# Mutating a nanobody against immunity protein Imm1

The target is immunity protein Imm1 from Paenibacillus.

Target sequence: MYANDFNGEIVINTESQVVEFIRNRPAFNANQFIFTFEEIGIPQLCAFVRDDYCVLYFLDSEQKGTFASYGEDNIRDETITFYENVHGAEVVLASTMVITVKQMTDACTEFFKTKTRPTCIKWMEL

Starting nanobody, numbered sequentially: QVQLQESGGGLVQPGGSLRLSCAASGRTFGALGMGWFRQAPGKGREFVASISGIGGSTDYTDSVKGRFTISRDNAKNTMYLQMNNLKPEDTATYYCARNRPFRGSRDPEDYAHWGQGTQVTVSS

Folding the sequences together gives this model.
Amino acid sequence: MYANDFNGEIVINTESQVVEFIRNRPAFNANQFIFTFEEIGIPQLCAFVRDDYCVLYFLDSEQKGTFASYGEDNIRDETITFYENVHGAEVVLASTMVITVKQMTDACTEFFKTKTRPTCIKWMEL
Amino acid sequence: QVQLQESGGGLVQPGGSLRLSCAASGRTFGALGMGWFRQAPGKGREFVASISGIGGSTDYTDSVKGRFTISRDNAKNTMYLQMNNLKPEDTATYYCARNRPFRGSRDPEDYAHWGQGTQVTVSS
């Protein structure tokens, strides 16, 4: 599996490598993880993380479309700021999309094993 | 198969404007990071601007900040570079590129797909 974060791209071959990789926080107590199997970049799992906040996106296919995580937690703020690089490129996302670090971990490990959209979290079709 | 095609280059006077276009294939276009790079004769490819697929965050090299604007129209599968107040030092071949992940990058080595380039010449 091709795995990408703020530090660049590596190849992941085991589930334990997925779990270790997603612990990295190179800047702002944040990262952006991107997982692919194919050179065309679909299917693709993207995970934003900052502090304890996570938002996931899934690119399924041209026919099936794109999905965002849907959280049930009541977060006071309407939006949460995430980052796309070590230079502080901001991405402001709706708090209703936020899931836990454990849910992110479970989703990333499921994608590694199945190569399909994780079923362990709730999704909203975009 | 991803296909990228630049257009909108040409000859302009200093202080003039051009809008470059990059047409891409596939409906997942809006979900991928995109960038503009340029290459002057005898030099390597230089980062100009990038745009993310998610949130639409932008990044620019310092020499173009405030003059160039990157944008995308996901309905048309097209990325744009609006270039204002053009200078002779902006003369180059301009390339669009697509990253595998959502994220744009300043490093040309992170881009998997490239267009063929369009020439921009800024001369009096």
């Amino acid at each position: 599996m091709y795995a990408n974060d703020f530090n660049g791209e590596i190849v992941i071959n085991t589930e334990s490598q997925v779990v270790e990789f997603i612990r990295n926080r190179p800047a702002f107590n944040a990262n952006q993880f991107i997982f692919t199997f194919e050179e065309i970049g679909i299917p693709q799992l993207c995970a934003f993380v900052r502090d304890d906040y996570c938002v996931l996106y899934f690119l399924d296919s041209e026919q099936k479309g794109t999905f965002a995580s849907y959280g049930e937690d009541n977060i006071r703020d309407e939006t949460i700021t995430f980052y796309e690089n070590v230079h502080g490129a901001e991405v402001v996302l709706a708090s209703t999309m936020v899931i836990t670090v454990k849910q992110m971990t479970d989703a990333c490990t499921e994608f590694f094993k199945t190569k399909t959209r994780p079923t362990c979290i709730k999704w909203m079709e975009l | 198969q991803v296909q990228l095609q630049e257009s909108g280059g040409g000859l302009v006077q200093p202080g003039g404007s051009l809008r470059l276009s990059c047409a891409a294939s596939g409906r997942t276009f809006g979900a991928l990071g995109m960038g503009w790079f340029r290459q002057a004769p005898g030099k390597g490819r230089e980062f100009v601007a990038s745009i993310s697929g998610i949130g639409g965050s932008t990044d620019y090299t310092d020499s173009v900040k405030g003059r160039f604007t990157i944008s995308r129209d996901n309905a048309k599968n097209t990325m744009y570079l609006q270039m204002n107040n053009l200078k002779p030092e902006d003369t180059a071949t301009y390339y669009c590129a697509r990253n595998r992940p959502f994220r744009g990058s300043r490093d040309p080595e992170d881009y998997a797909h490239w267009g063929q380039g369009t020439q921009v010449t800024v001369s009096s």

All structures and binding effects described here are computed predictions, not measurements.

## Trial 1: G55V + F102M

What follows from valine in CDR2 and flexible methionine in CDR3?

Result: The pair is expected to enhance affinity and becomes the parent. Gly55 only grazed target Val91, whereas Val55 rests against it and Tyr57. Met102 keeps phenylalanine's backbone hydrogen bond to target Gln44 and its contact with Cys46, but loses Ile34 and Leu59. Binder Ile54 now reaches target Leu59 and Thr66. Better nonpolar packing by CDR2 may explain the gain, though neither mutation is tested alone.

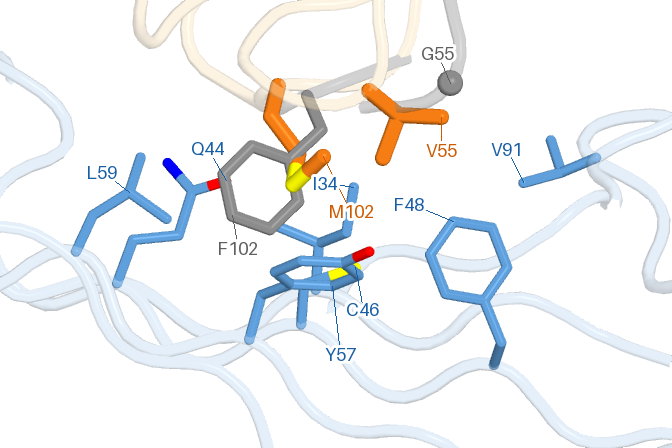
G55V + F102M, with old side chains gray, new ones orange and target residues, including Cys46, Tyr57 and Val91, blue. Here and below, any dashes link polar atoms that lie close in one sampled model; the discussion ignores those that don't recur across predictions.

## Trial 2: V55L + R100Q

How does the design fare with a longer side chain in CDR2 and one less charge in CDR3?

Result: A large drop in affinity is expected, so the parent stays. No reliable pose emerges, leaving the new contacts unknown. Arg100 formed salt bridges with target Glu9 and Glu39, which neutral glutamine cannot do. That is a plausible cause, but leucine might also crowd the site Val55 filled beside target Tyr57 and Val91.

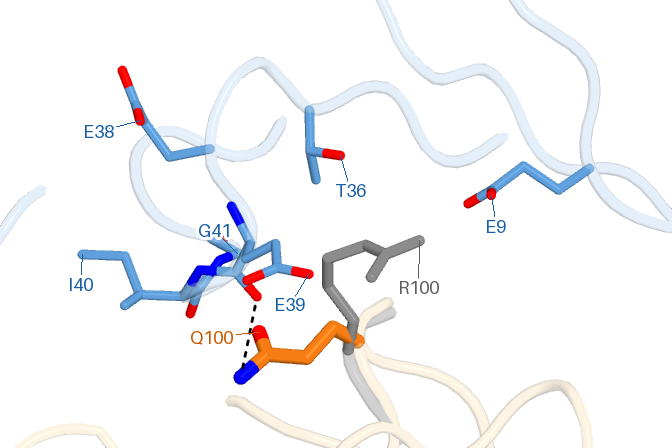
R100Q near target Glu9 and Glu39.

## Trial 3: T28F + P101L

What happens when CDR1 gains an aromatic ring and CDR3 trades proline for leucine?

Result: These mutations are expected to enhance affinity greatly, and both are carried forward. Thr28 touched target Ile42, while Phe28 also covers Leu59, Ser61, Glu62 and Gly65. Neighboring binder Arg27 gains hydrogen bonds involving the backbone at target Glu62 and Gln63. Leu101 meets target Asn4 and Ile34 just as proline did. The contacts point to the ring's broader coverage, although leucine may contribute.

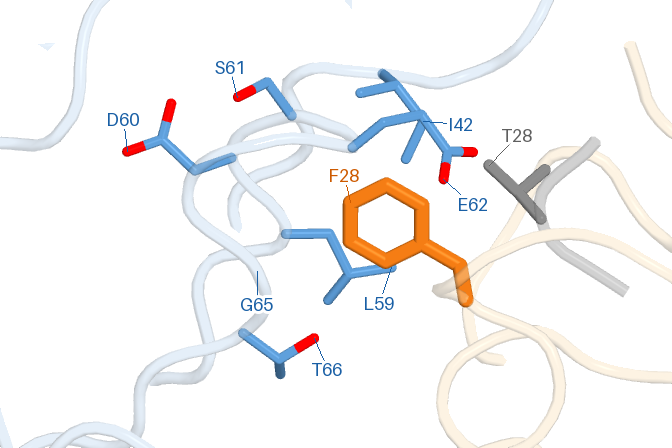
T28F beside target Ile42, Leu59, Ser61 and Glu62.

## Trial 4: S52H + S57P

What is the effect of exchanging two CDR2 serines for histidine and proline?

Result: The exchange is expected to reduce affinity sharply and is discarded. Both serines hydrogen-bonded to target Glu84. His52 merely leans on that residue, and Pro57 lies against target Val91. The pose shifts, and binder Arg27 loses its bonds to target Glu62 and Gln63. Small hydroxyl groups probably suit the carboxylate better than this bulkier pair.

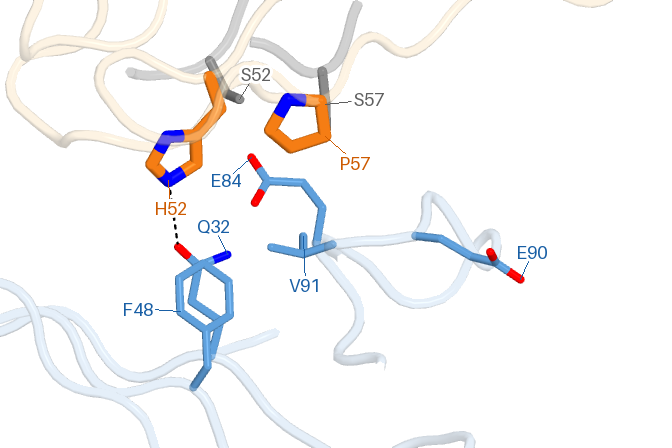
S52H + S57P near target Glu84 and Val91.

## Trial 5: A31Y

What does tyrosine do in place of a small CDR1 alanine?

Result: Affinity is expected to rise, making this the new parent. Ala31 touched target Leu59, and Tyr31 extends that contact to Tyr57, Thr66 and Leu126. The ring probably buries a largely nonpolar patch that a methyl group left exposed.

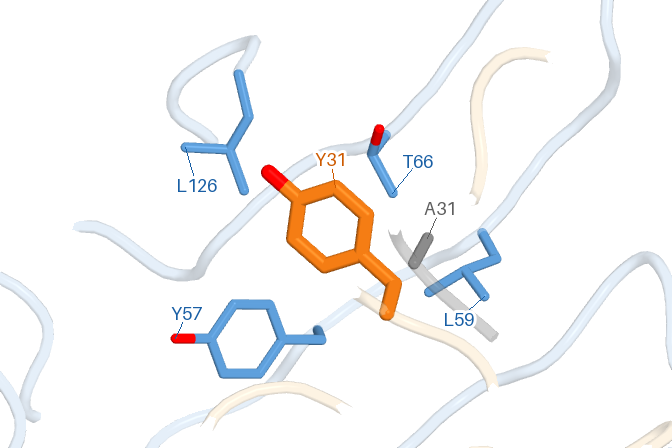
A31Y among target Tyr57, Leu59, Thr66 and Leu126.

## Trial 6: F28T + M102F

What if one position each in CDR1 and CDR3 returns to its starting residue?

Result: Much lower affinity is expected, and the parent is kept. Thr28 makes a backbone hydrogen bond to target Glu62 but gives up the ring's packing against Ile42, Leu59, Ser61 and Thr66. Phe102 retains most contacts that methionine makes in the parent, losing target Phe48. The larger change is at position 28, consistent with trial 3, though the two effects cannot be separated.

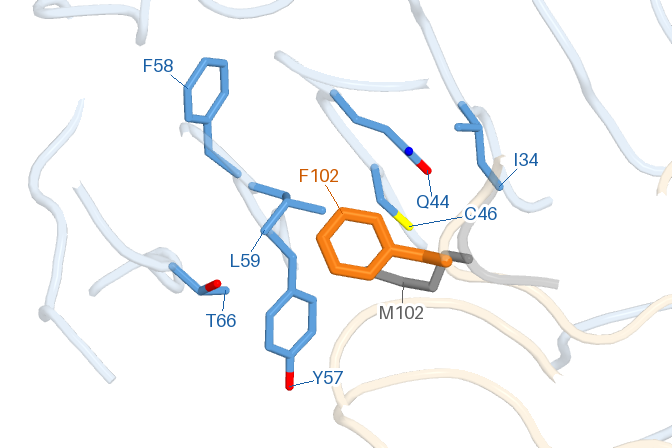
M102F near target Gln44, Cys46, Tyr57 and Leu59.

## Trial 7: D107S

Does it matter whether this CDR3 position is acidic or neutral?

Result: Expected affinity is essentially unchanged, so Asp107 stays. Neither aspartate nor serine makes lasting contact with the target, which probably explains the indifference.

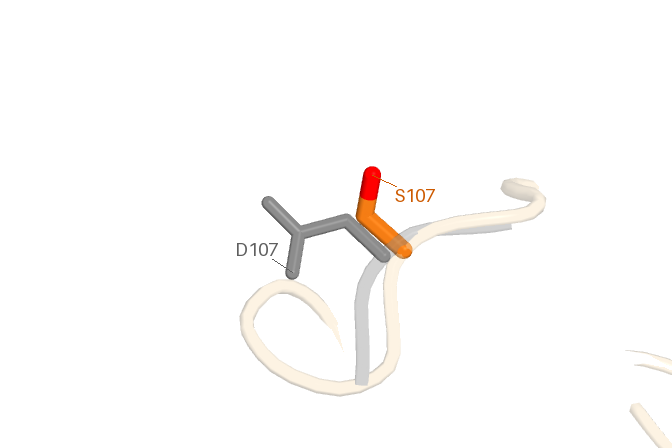
D107S, with no target residue close enough to draw.

## Trial 8: R27F

How does phenylalanine compare with arginine in CDR1?

Result: The swap is expected to reduce affinity and is dropped. Arg27 hydrogen-bonded to target Glu62 and Gln63, whereas Phe27 only rests on Glu62. The pose shifts, and binder Phe28 leaves target Ile42, Leu59 and Ser61. A ring with no hydrogen-bond donors seems a poor match for this polar, acidic loop.

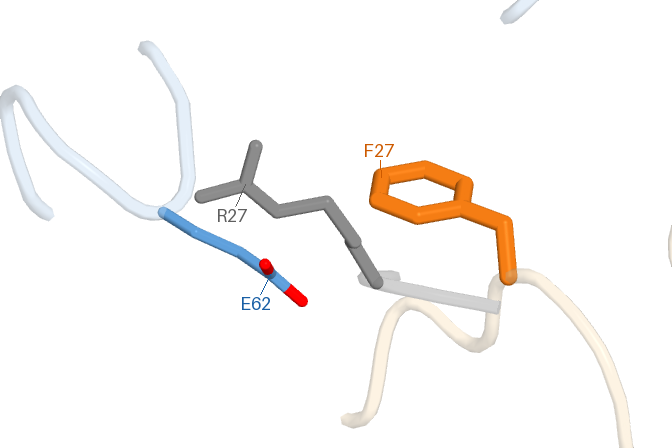
R27F near target Glu62, with the old binder superimposed on the new pose.

## Trial 9: G53I + S57G

What comes of adding a side chain at one CDR2 position and removing one at another?

Result: Little change in affinity is expected, and the parent stands. Gly53 brushed target Glu84, Ile53 has no stable partner, and Gly57 lacks serine's bond to Glu84. Binder Arg27 also loses hydrogen bonds, while Val55 gains packing against target Phe48, Tyr57 and Leu93. These gains and losses may cancel.

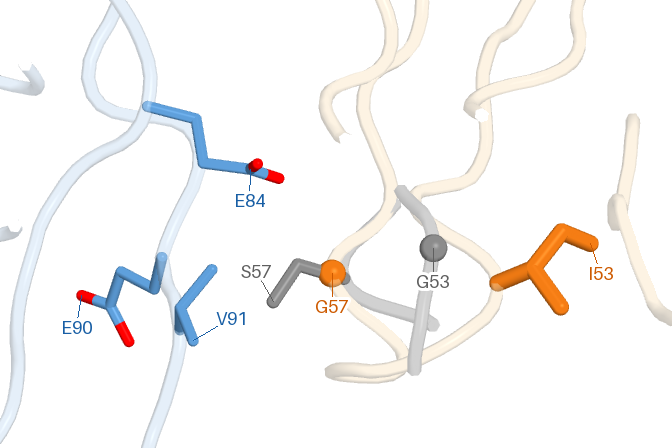
G53I + S57G near target Glu84, Glu90 and Val91, with the old binder superimposed on the new pose.

## Trial 10: I54K

What happens when a hydrophobic CDR2 residue becomes positively charged?

Result: Affinity is expected to hold about level, and Ile54 is retained. Both side chains lie against target Tyr57. Lysine's hydrocarbon stem can presumably stand in for isoleucine here.

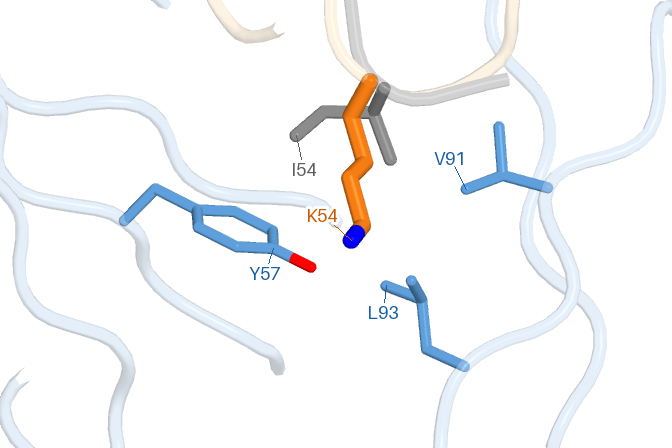
I54K near target Tyr57, Val91 and Leu93.

## Trial 11: F28Y

What difference does a hydroxyl on this CDR1 ring make?

Result: It is expected to reduce affinity, so Phe28 remains. Tyr28 keeps target Ile42 and hydrogen-bonds to the backbone of Asp60 and Glu62, but loses packing against Leu59, Ser61 and Thr66. Binder Arg27 and Tyr31 also lose contacts. Satisfying the hydroxyl may pull the ring from its best position, costing more than the new bonds return.

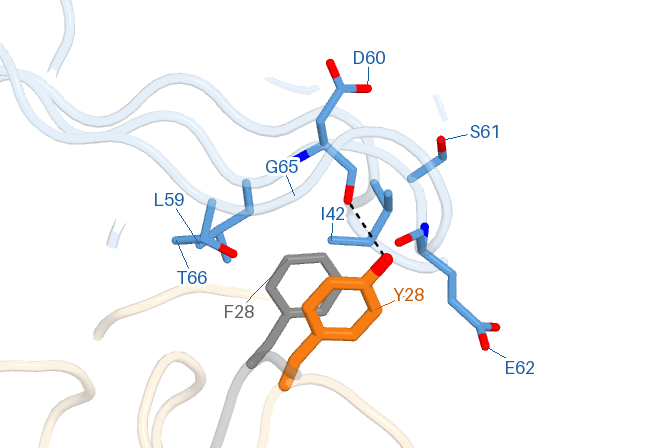
F28Y near target Ile42, Leu59, Asp60 and Glu62.

## Trial 12: G26H + I54D

How do histidine in CDR1 and aspartate in CDR2 fare together?

Result: Weaker binding is expected, and neither is kept. Gly26 skimmed target Glu62, while His26 finds no steady partner and binder Arg27 loses hydrogen bonds to Glu62 and Gln63. Asp54 preserves isoleucine's contact with target Tyr57 and adds a hydrogen bond to it. Either a disturbed CDR1 or a negative charge in nonpolar surroundings could be responsible.

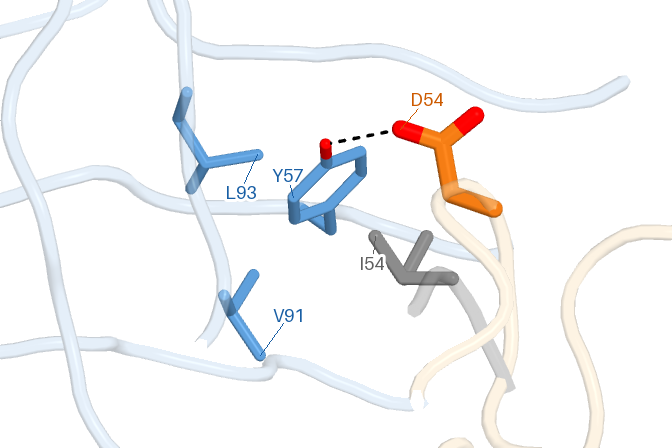
I54D near target Tyr57, Val91 and Leu93.

## Trial 13: G26V

What does replacing this CDR1 glycine do on its own?

Result: Valine is expected to reduce affinity, leaving the parent in place. Like glycine, it hardly meets target Glu62, yet binder Arg27 loses packing there and hydrogen bonds to Glu62 and Gln63. Since histidine accompanied similar losses, glycine may permit a backbone shape that positions its neighbor.

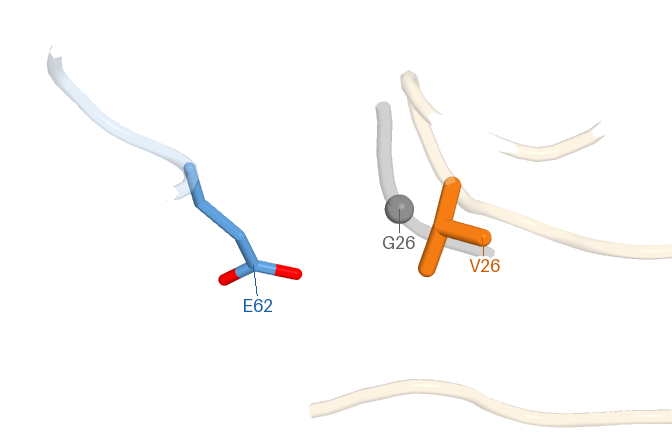
G26V near target Glu62.

## Trial 14: F28Y + R103K

What happens when tyrosine in CDR1 is paired with lysine in CDR3?

Result: The combination is expected to reduce affinity and is set aside. Tyr28 again bonds to the target backbone at Asp60 and Glu62 while losing Ser61 and Thr66. Lys103 keeps arginine's contact with target Ile34 but hydrogen-bonds to Asn4 instead of the Asp5 backbone. F28Y was unfavorable alone, so lysine need not be the cause.

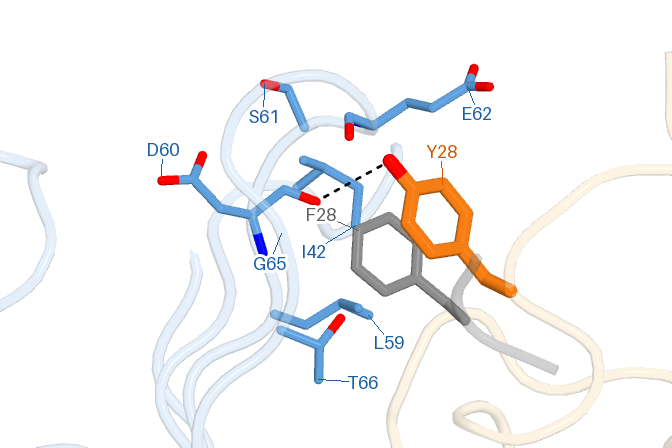
F28Y beside target Ile42, Leu59, Asp60 and Glu62.

## Trial 15: R27G + L101I

What follows from removing a CDR1 side chain and moving a branch point in CDR3?

Result: Expected affinity falls, and the parent is retained. Gly27 scarcely reaches target Glu62 and loses arginine's hydrogen bonds. Ile101 keeps leucine's contact with target Ile34 and trades Asn4 for Gln44. Given trial 8, losing arginine is the likelier cause, though it is not isolated here.

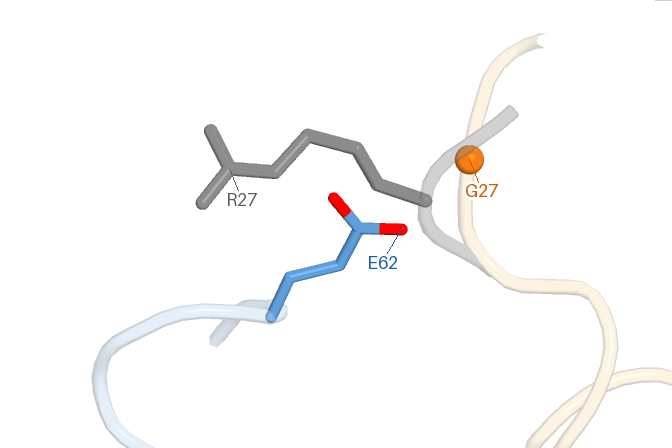
R27G near target Glu62, with the old binder superimposed on the new pose.

## Trial 16: I54V

Does shortening this CDR2 side chain by one carbon matter?

Result: No appreciable change in affinity is expected, so Ile54 stays. Valine meets target Tyr57 as isoleucine and lysine do, suggesting that this contact needs no exact shape.

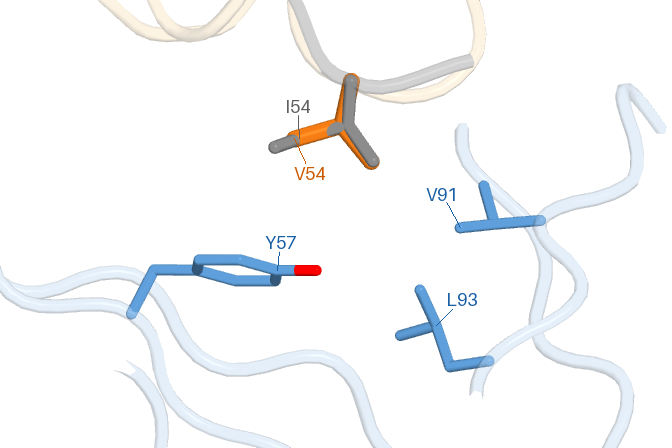
I54V beside target Tyr57, Val91 and Leu93.

## Trial 17: L32Y

How does tyrosine compare with leucine in CDR1?

Result: The mutation is expected to enhance affinity and is kept. Leu32 lay against target Leu59, whereas Tyr32 hydrogen-bonds to the backbone of target Ile40. The pose shifts, bringing binder Tyr31 against target Ile42 and Asp60, with a bond to the Asp60 backbone. Binder Arg27 loses its earlier contacts with target Glu62 but forms a salt bridge to it. The new bonds and reseated ring probably outweigh the losses.

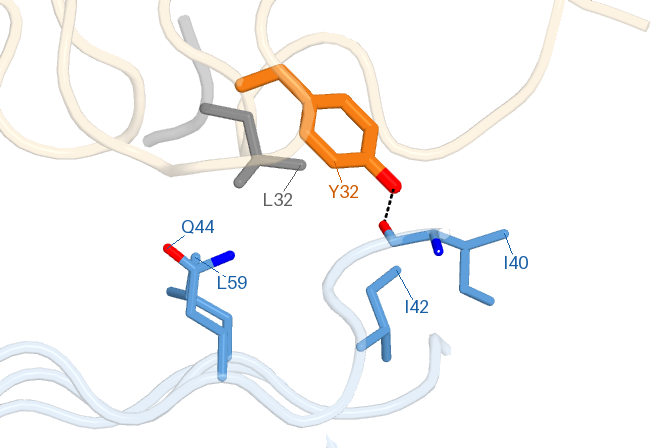
L32Y near target Ile40, Ile42, Gln44 and Leu59.

## The resulting design

The best design comes from trial 17 and carries T28F + A31Y + L32Y + G55V + P101L + F102M. Its interface is confidently modelled, and its expected affinity is far above that of the starting nanobody.

Final sequence: QVQLQESGGGLVQPGGSLRLSCAASGRFFGYYGMGWFRQAPGKGREFVASISGIVGSTDYTDSVKGRFTISRDNAKNTMYLQMNNLKPEDTATYYCARNRLMRGSRDPEDYAHWGQGTQVTVSS

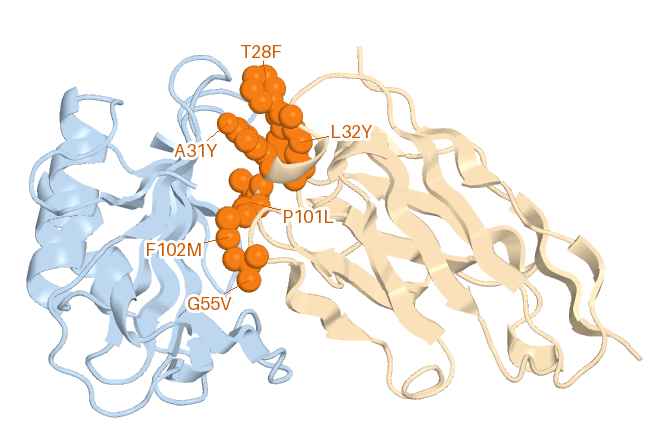
The final complex, with the target pale blue, the binder pale orange and side chains that differ from the start as orange spheres.

## What Imm1 wants from a binder

The predictions favor aromatic side chains in CDR1. Phe28 and Tyr31 cover the target surface around Ile42 and Leu59, while Tyr32 bonds to the Ile40 backbone. Beside them, the preferred residues are flexible Gly26 and positively charged Arg27, which pairs with target Glu62.

In CDR3, the favored designs keep Arg100 against target Glu9 and Glu39, and Arg103 bonded to the Asp5 backbone. Nonpolar Leu101 covers target Ile34, and Met102 meets Cys46, Phe48, Tyr57 and Leu59. In CDR2, Val55 rests on target Tyr57, and small, polar Ser57 bonds to Glu84. Support for these choices is less direct, because each was changed only alongside another mutation. Binder position 54 tolerates valine or lysine, and position 107 tolerates serine.

The predictions argue against valine at binder position 26, phenylalanine at 27 and tyrosine at 28. The largest expected losses come from V55L + R100Q, S52H + S57P and F28T + M102F. An added hydrogen bond appears useful only when the surrounding packing stays favorable.